A lone arginine supplied the only positive charge in the site, on a face otherwise dominated by methionines, valines and other nonpolar residues. That face, formed by strands and their neighbouring loops, belonged to a T9SS type A sorting domain-containing protein from an Ignavibacteria bacterium. The binder was a nanobody of 121 residues.

Target sequence: MSVDEHSIAASPLPTLRLLPNPATGSVRVETGGAEIATVNVVDILGKVLDVPRSGATLDTSMLPAGMYVVMARVNNAVMSAMLMICNP

Starting nanobody: QVQLVESGGGLVQAGDSLRLSCAASGLTSSILFMGWFRQAPGREREFVASIFWSTGTTYGTDSVKGRFAISRDNAKNTMYLQMNSLKPEDTAVYYCAAFDRIDDFGLFSYWGQGTQVTVSS

Modelled complex:
Amino acid sequence: MSVDEHSIAASPLPTLRLLPNPATGSVRVETGGAEIATVNVVDILGKVLDVPRSGATLDTSMLPAGMYVVMARVNNAVMSAMLMICNP
Amino acid sequence: QVQLVESGGGLVQAGDSLRLSCAASGLTSSILFMGWFRQAPGREREFVASIFWSTGTTYGTDSVKGRFAISRDNAKNTMYLQMNSLKPEDTAVYYCAAFDRIDDFGLFSYWGQGTQVTVSS
Repeated sequence: MSVDEHSIAASPLPTLRLLPNPATGSVRVETGGAEIATVNVVDILGKVLDVPRSGATLDTSMLPAGMYVVMARVNNAVMSAMLMICNP
Repeated sequence: QVQLVESGGGLVQAGDSLRLSCAASGLTSSILFMGWFRQAPGREREFVASIFWSTGTTYGTDSVKGRFAISRDNAKNTMYLQMNSLKPEDTAVYYCAAFDRIDDFGLFSYWGQGTQVTVSS
């Protein structure tokens, strides 16, 4: 399976790409080089968490295992994706 | 107004299967995803599985991988959790949740009342 049509053609909504997902200590937000203006990580209760970021990389090492939502502003659009944090 | 109603819980024996349903009403275009969570006595509520509402992309926690499958019926606004090869450790109240984007960084969660799943050995 050398081509992933869904990652290119079937993205009609503003969905972030997060790699790796699940993550154990860090995750990269893939934007194809577009500048990321802001990034927030939100827990399942809706609490915005302050997660350290360097460029496109989030340091998730202090997050408990579980499910989170990453929300980011990229090119004046708010994009989101689910982020799964696993214990090592 | 988003409303979520779970059904399909019950008492079963280890190795049995159950299918949970979550009937949703009032969903808007701002809903990002829906998911199943569970809470056993004395433990915190934990993530089980989720489905991104627009694309159908699914995620599941490692402890249920290969045994549980999440799915949806878009026409009925219903989410399902197929639970196979149930174990006593799957005993919990199972909650359906929906996650709504309320602004650039705000997320609001809607929760059902829960359905009890009890797995005896």

All structures and binding outcomes here came from computation, and none from experiment. Residues are numbered sequentially along each chain, without an antibody numbering scheme.

In the starting model, the binder's CDR3 reached from the target's arginine, R73, to its loop residue I44, while CDR1 and CDR2 gathered around target M82. Every substitution was made in the binder. Each variant was built on the working design, the best so far, and replaced it only if it scored better.

In the model, F99S appeared to leave the binder worse at binding the target. F99, in CDR3, had rested against target I44 and M67, whereas the serine variant could not be placed reliably. A small polar side chain probably could not cover those greasy residues as the ring had.

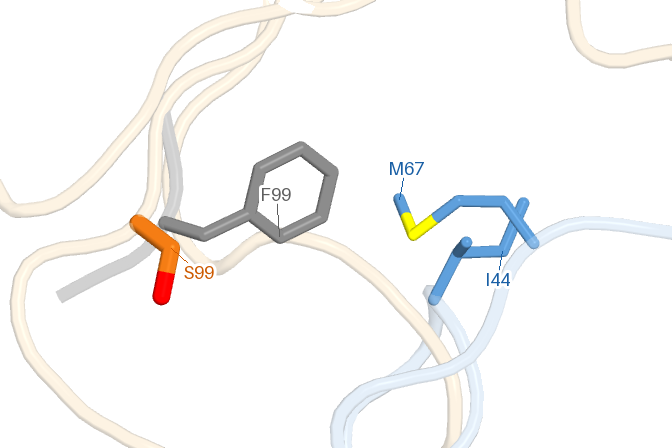
F99S overlaid on the earlier pose near target I44 and M67, with the old side chain gray, the new one orange and target residues blue. Throughout, dashed lines are the polar contacts of just the one model drawn; the text follows the consensus of the predictions, so the two can differ.

With D104E+S109V, both in CDR3, the binder was predicted to bind less strongly. D104 had formed a salt bridge with target R73 and touched V78, and S109 had hydrogen-bonded to the backbone of target I44. Glutamate kept the charge and valine gave up the hydroxyl, but without a dependable pose neither could be blamed individually.

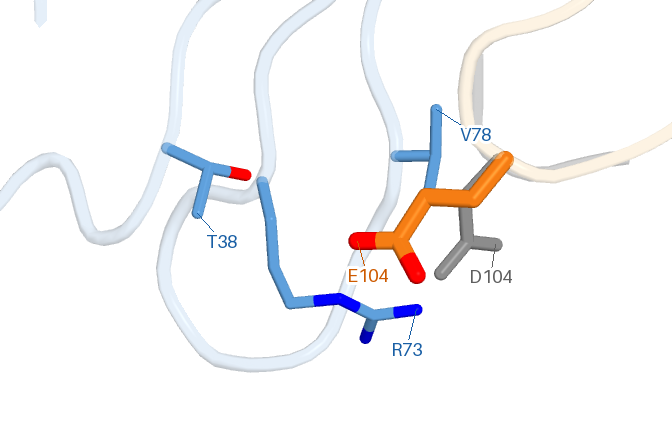
D104E laid onto the earlier pose beside target T38, R73 and V78.

According to the structural model, the CDR3 pair R101M+G106S left binding essentially unaffected. Methionine lay against target M71 and V78 as arginine had, and serine, like glycine, only grazed M71. Binder F105 traded target T38 for R73, and D104 lost target V78. In this setting, arginine's nonpolar stem seemed replaceable by another long chain. Neither substitution was kept.

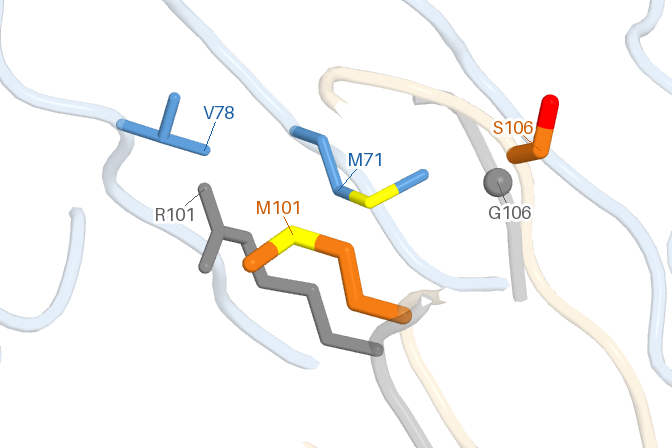
R101M+G106S with target M71 and V78.

Y59G+F105G appeared to make the modelled binder worse at binding. Y59 in CDR2 had leaned on target M82, and F105 in CDR3 on target T38 and N40. The variant had no trustworthy pose. Two glycines removed both rings and added backbone flexibility, and either effect might have contributed.

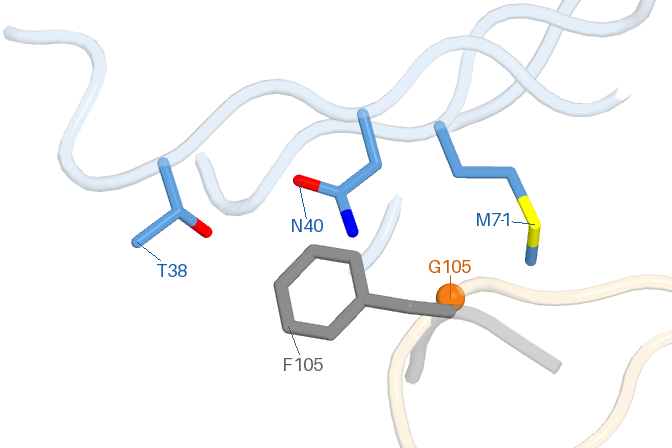
F105G superimposed on the earlier pose near target T38, N40 and M71.

Edited by Y59F+G106R, the binder was expected to bind about as strongly as before. F59 kept target M82 and added M84, while R106 merely brushed target V48. Binder L107 gained target M71, and F33 lost target M67. The tyrosine hydroxyl seemed dispensable, but the working design stayed unchanged.

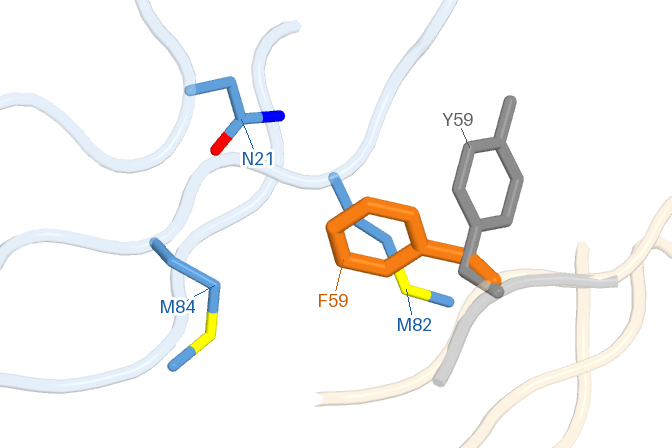
Y59F with target N21, M82 and M84, the old binder laid onto the new pose.

According to the model, F33M decreased binding. The CDR1 phenylalanine had sat against target M67, V69 and M82, and its replacement gave no reliable pose. Methionine is also hydrophobic, so the patch may have needed the flat, rigid shape of a ring.

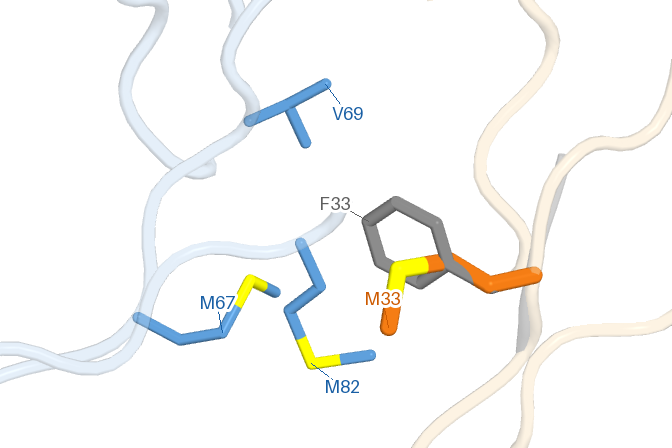
F33M placed on the earlier pose among target M67, V69 and M82.

In the model, F105L+S109V appeared to leave the binder better at binding the target. L105 retained target T38 and N40, reached M71, A72 and V78, and made a backbone hydrogen bond to N40. V109 exchanged serine's hydrogen bond for nonpolar contact with target I44. Binder L107 also gained target M71, although D104 lost target V78.

Leucine may have settled against the strands more closely than the flat ring, but the credit belonged to the pair. Both substitutions entered the working design, including one, S109V, that had earlier been part of a losing variant.

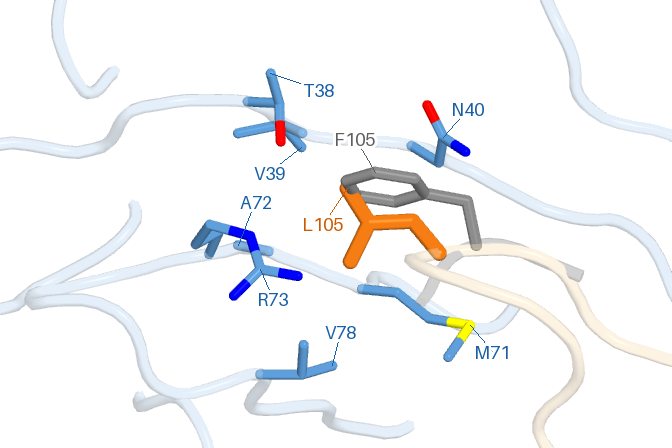
F105L amid target T38, N40, M71, A72, R73 and V78.

With F52I+L105I, the binder was predicted to bind far less strongly. F52 in CDR2 had only skimmed target T15, S80, A81 and M82, whereas L105 had been closely engaged between target N40 and V78. No convincing pose emerged. Isoleucine branches nearer the backbone than leucine and may have fitted poorly at 105, though the lost ring at 52 could also have mattered.

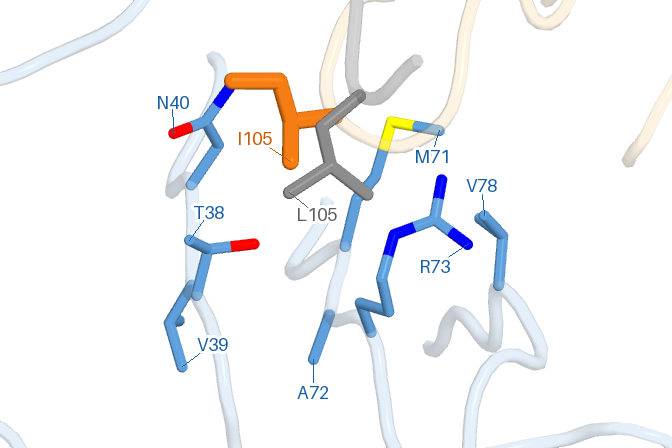
L105I overlaid on the earlier pose near target T38, N40, M71, A72 and V78.

The structural model indicated that L107S greatly decreased binding. This CDR3 leucine had covered target V42, V69 and M71, and with serine the binder's placement became uncertain. As a single substitution, it gave good grounds to infer that this hydrophobic patch needed a sizeable nonpolar partner.

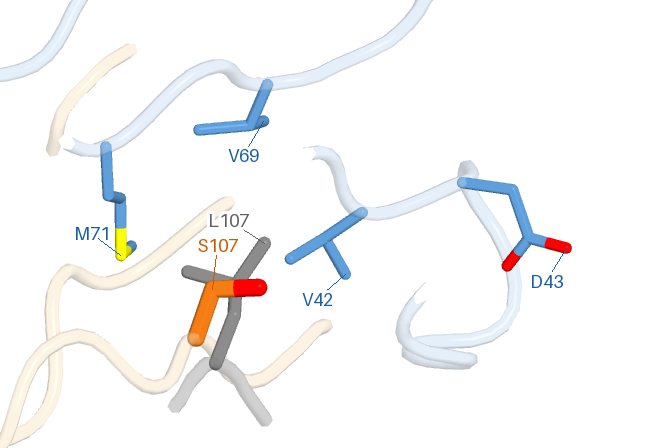
L107S beside target V42, D43, V69 and M71.

D104E+L107I appeared to improve binding in the model. E104 preserved the salt bridge with target R73 and also lay against R73 and V78, while I107 met the same target V42, V69 and M71 as leucine had. Glutamate's extra methylene may have added packing, or isoleucine may have fitted more snugly; the variant did not separate the two. Both were carried forward, although D104E too had once been in a losing pair.

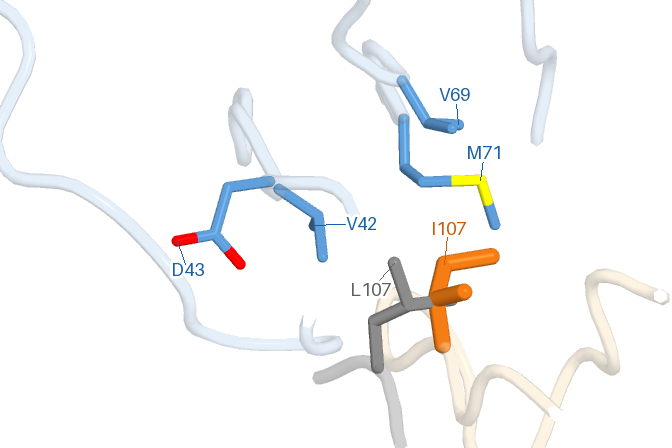
L107I against target V42, D43, V69 and M71.

Given R101M alone, the binder was expected to bind less strongly. R101 now spanned target L13, M71 and V78, but methionine retained only M71, and binder V109 lost target I44. The same substitution had been neutral alongside G106S, when it preserved arginine's contacts. Arginine's longer reach apparently counted for more in the changed working design.

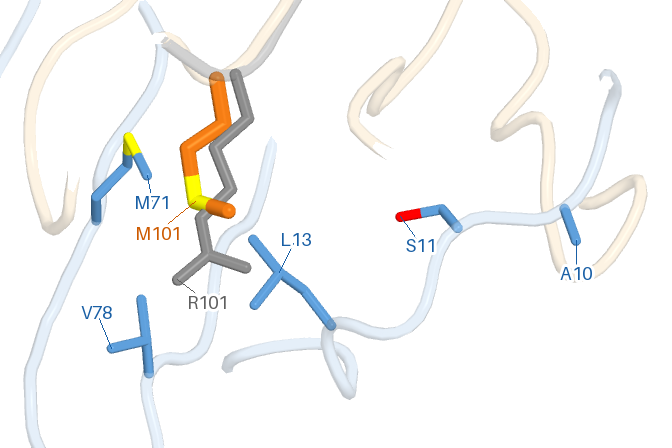
R101M near target A10, S11, L13, M71 and V78.

According to the model, F108R increased binding. Neither the old nor the new side chain at this CDR3 position touched the target consistently, so the contacts did not explain the gain. R108 joined the working design.

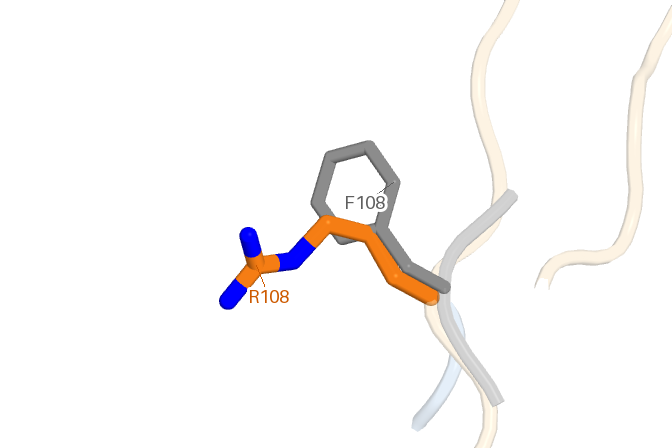
F108R, with no target residue near enough to be drawn.

In the model, F33Y appeared to leave the binder better at binding. The ring kept target V69 and M82 and exchanged M67 for A81, and Y33 formed hydrogen bonds to target S80 and the backbone of A81. Framework residue F47 lost its contact with target M82. Tyrosine probably suited the position because it preserved aromatic packing while offering a hydroxyl to polar groups beside the hydrophobic patch. It was carried forward.

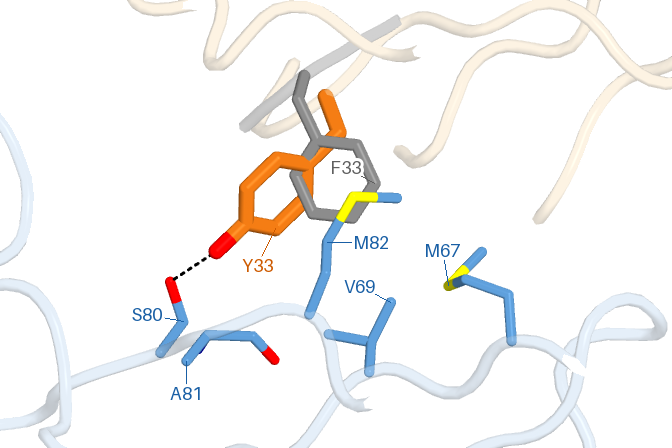
F33Y with target M67, V69, S80, A81 and M82.

With Y33S+S50D, binding was predicted to be much weaker. Y33 had supplied both packing and hydrogen bonds along target S80 to M82, and S50 in CDR2 had touched target M82. The model found no dependable arrangement. Serine was probably too short to stand in for tyrosine, and aspartate would have brought a charge next to a methionine.

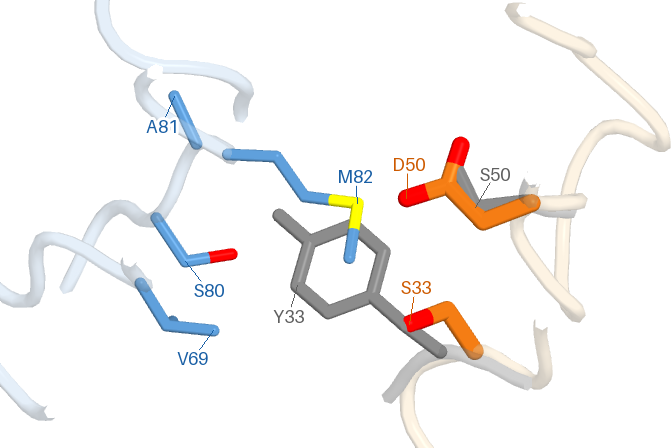
Y33S+S50D laid onto the earlier pose near target V69, S80, A81 and M82.

According to the structural model, the CDR2 pair S50K+F52Y sharply decreased binding. K50 still touched target M82. F52 had made glancing contact with target P12, L13 and T15, and Y52 held no lasting contact at all. These modest differences hardly explained so large a loss, although a long, charged lysine may have been awkward in serine's place.

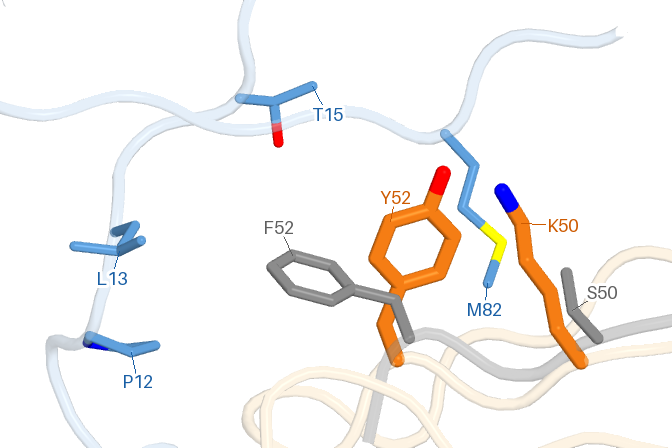
S50K+F52Y with target P12, L13, T15 and M82.

Y33A appeared to leave the modelled binder far worse at binding. Alanine removed the ring that had covered target V69, A81 and M82, along with the hydroxyl, and no reliable pose remained. Taken with the phenylalanine, methionine and tyrosine results, this pointed to a need for an aromatic side chain at 33, preferably one able to hydrogen-bond.

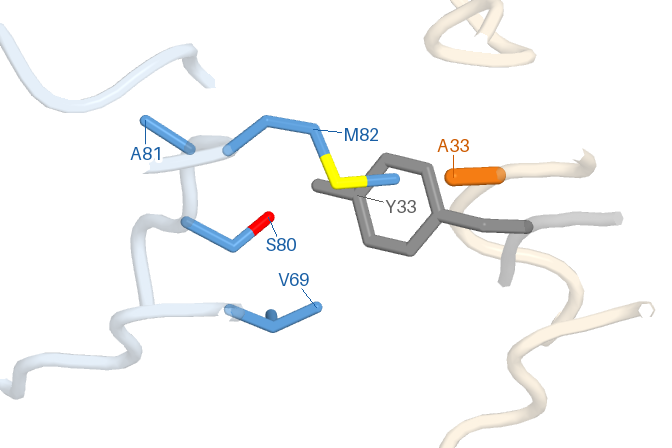
Y33A superimposed on the earlier pose by target V69, S80, A81 and M82.

Edited by Y33F+L105E, the binder was expected to bind far less strongly. The pose shifted. F33 lay on target M67 and V69 without tyrosine's hydrogen bonds, and E105 only grazed target N40, V42 and V48. Binder L32 and R101 lost target L13, and W111 lost its hydrogen bond to the target I44 backbone, although F47 gained target M82 and F52 gained target A81. Undoing F33Y presumably cost something, and a carboxylate likely suited leucine's largely nonpolar niche poorly.

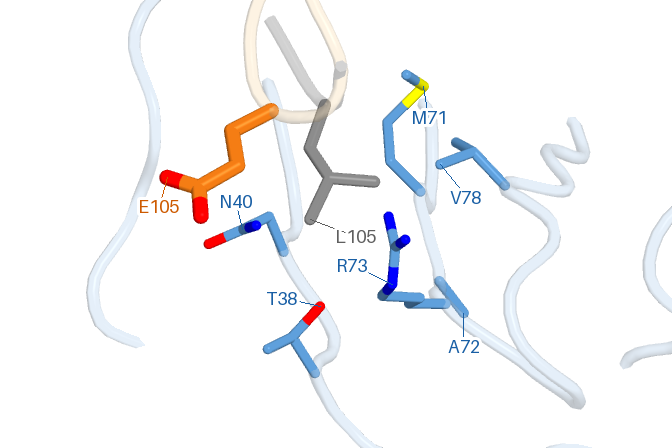
L105E near target T38, N40, M71, A72, R73 and V78.

The model predicted that S50G+L105K greatly decreased binding. S50 had touched target M82, and L105 had filled the space bordered by target T38, N40, M71, A72 and V78. The variant could not be positioned with confidence. Lysine would have placed a positive charge near target R73, but glycine's loss of a side chain might have shared the blame.

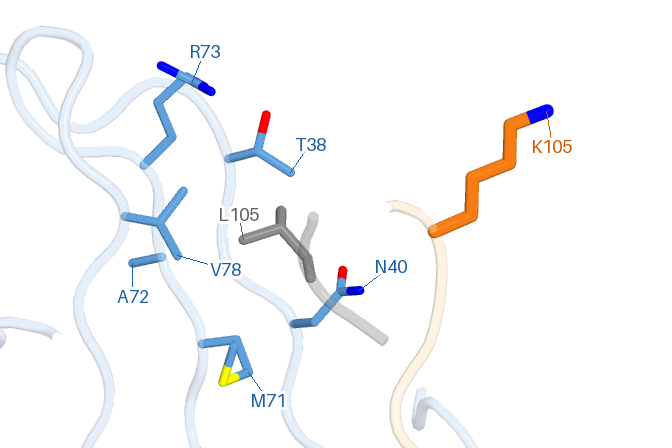
L105K overlaid on the earlier pose among target T38, N40, M71, A72, R73 and V78.

In the model, R101Q+L105F appeared to leave the binder much worse at binding. Q101 kept target M71 but lost L13 and V78, and F105 lacked leucine's V78 contact and backbone hydrogen bond to N40. Binder Y33 gained a hydrogen bond to the target M82 backbone. However, I107 lost target V69, V109 lost target L45, and W111 lost its bond to the target I44 backbone. The shorter chain and bulkier ring together seemed to loosen the fit along CDR3.

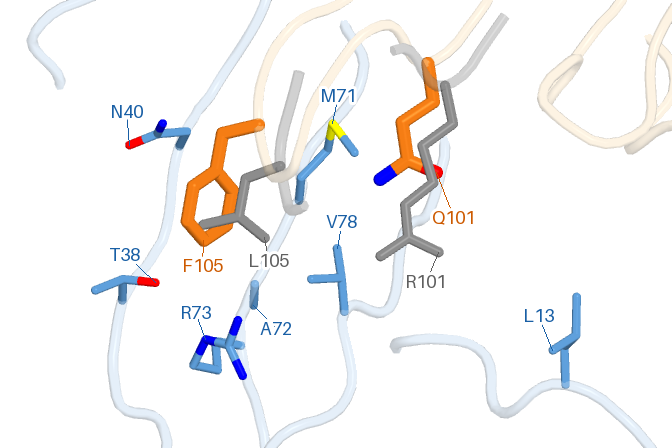
R101Q+L105F with target L13, T38, N40, M71, A72, R73 and V78.

The best design overall was therefore the one completed by F33Y. It carried F33Y+D104E+F105L+L107I+F108R+S109V, had a confidently modelled interface, and was predicted to bind far better than the starting nanobody.

Final nanobody: QVQLVESGGGLVQAGDSLRLSCAASGLTSSILYMGWFRQAPGREREFVASIFWSTGTTYGTDSVKGRFAISRDNAKNTMYLQMNSLKPEDTAVYYCAAFDRIDELGIRVYWGQGTQVTVSS

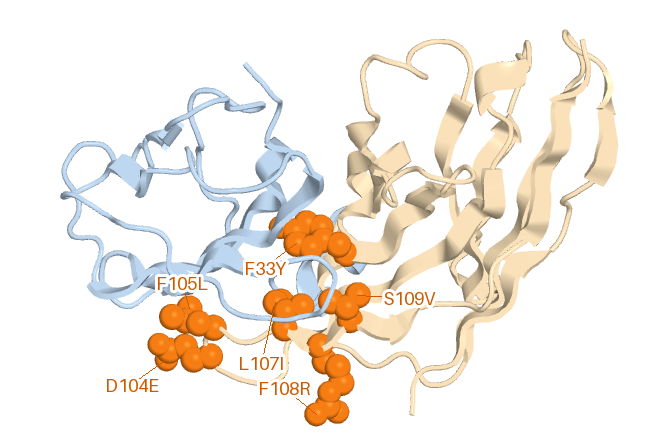
The whole final complex, with the target pale blue, the binder pale orange and side chains that differ from the start as orange spheres.

For this target, the predictions favored broad hydrophobic coverage with a few well-placed polar groups. The clearest evidence came from single substitutions in the binder. Position 33 did best as tyrosine, covering target V69 and M82 while hydrogen-bonding to S80 and A81. Position 99 preferred phenylalanine to serine over target I44 and M67, and 107 needed a side chain such as leucine or isoleucine over target V42, V69 and M71. Arginine at 101 reached from target L13 to V78, and arginine at 108 helped for reasons the contacts did not reveal.

Paired substitutions gave more tentative support to binder L105 between target N40 and V78, E104 facing target R73, and V109 against target I44 and L45. The binder's framework residues F37, F47 and W111 extended the coverage across target I44, M67 and M84, but were never varied.

The predictions argued against small side chains at binder positions 33, 99 and 107. Less certainly, they also argued against charges at 50 or 105 and against any of the tested replacements for S50 or L105. Because several substitutions appeared in variants with different outcomes, each preference was best read in the context of its neighbours.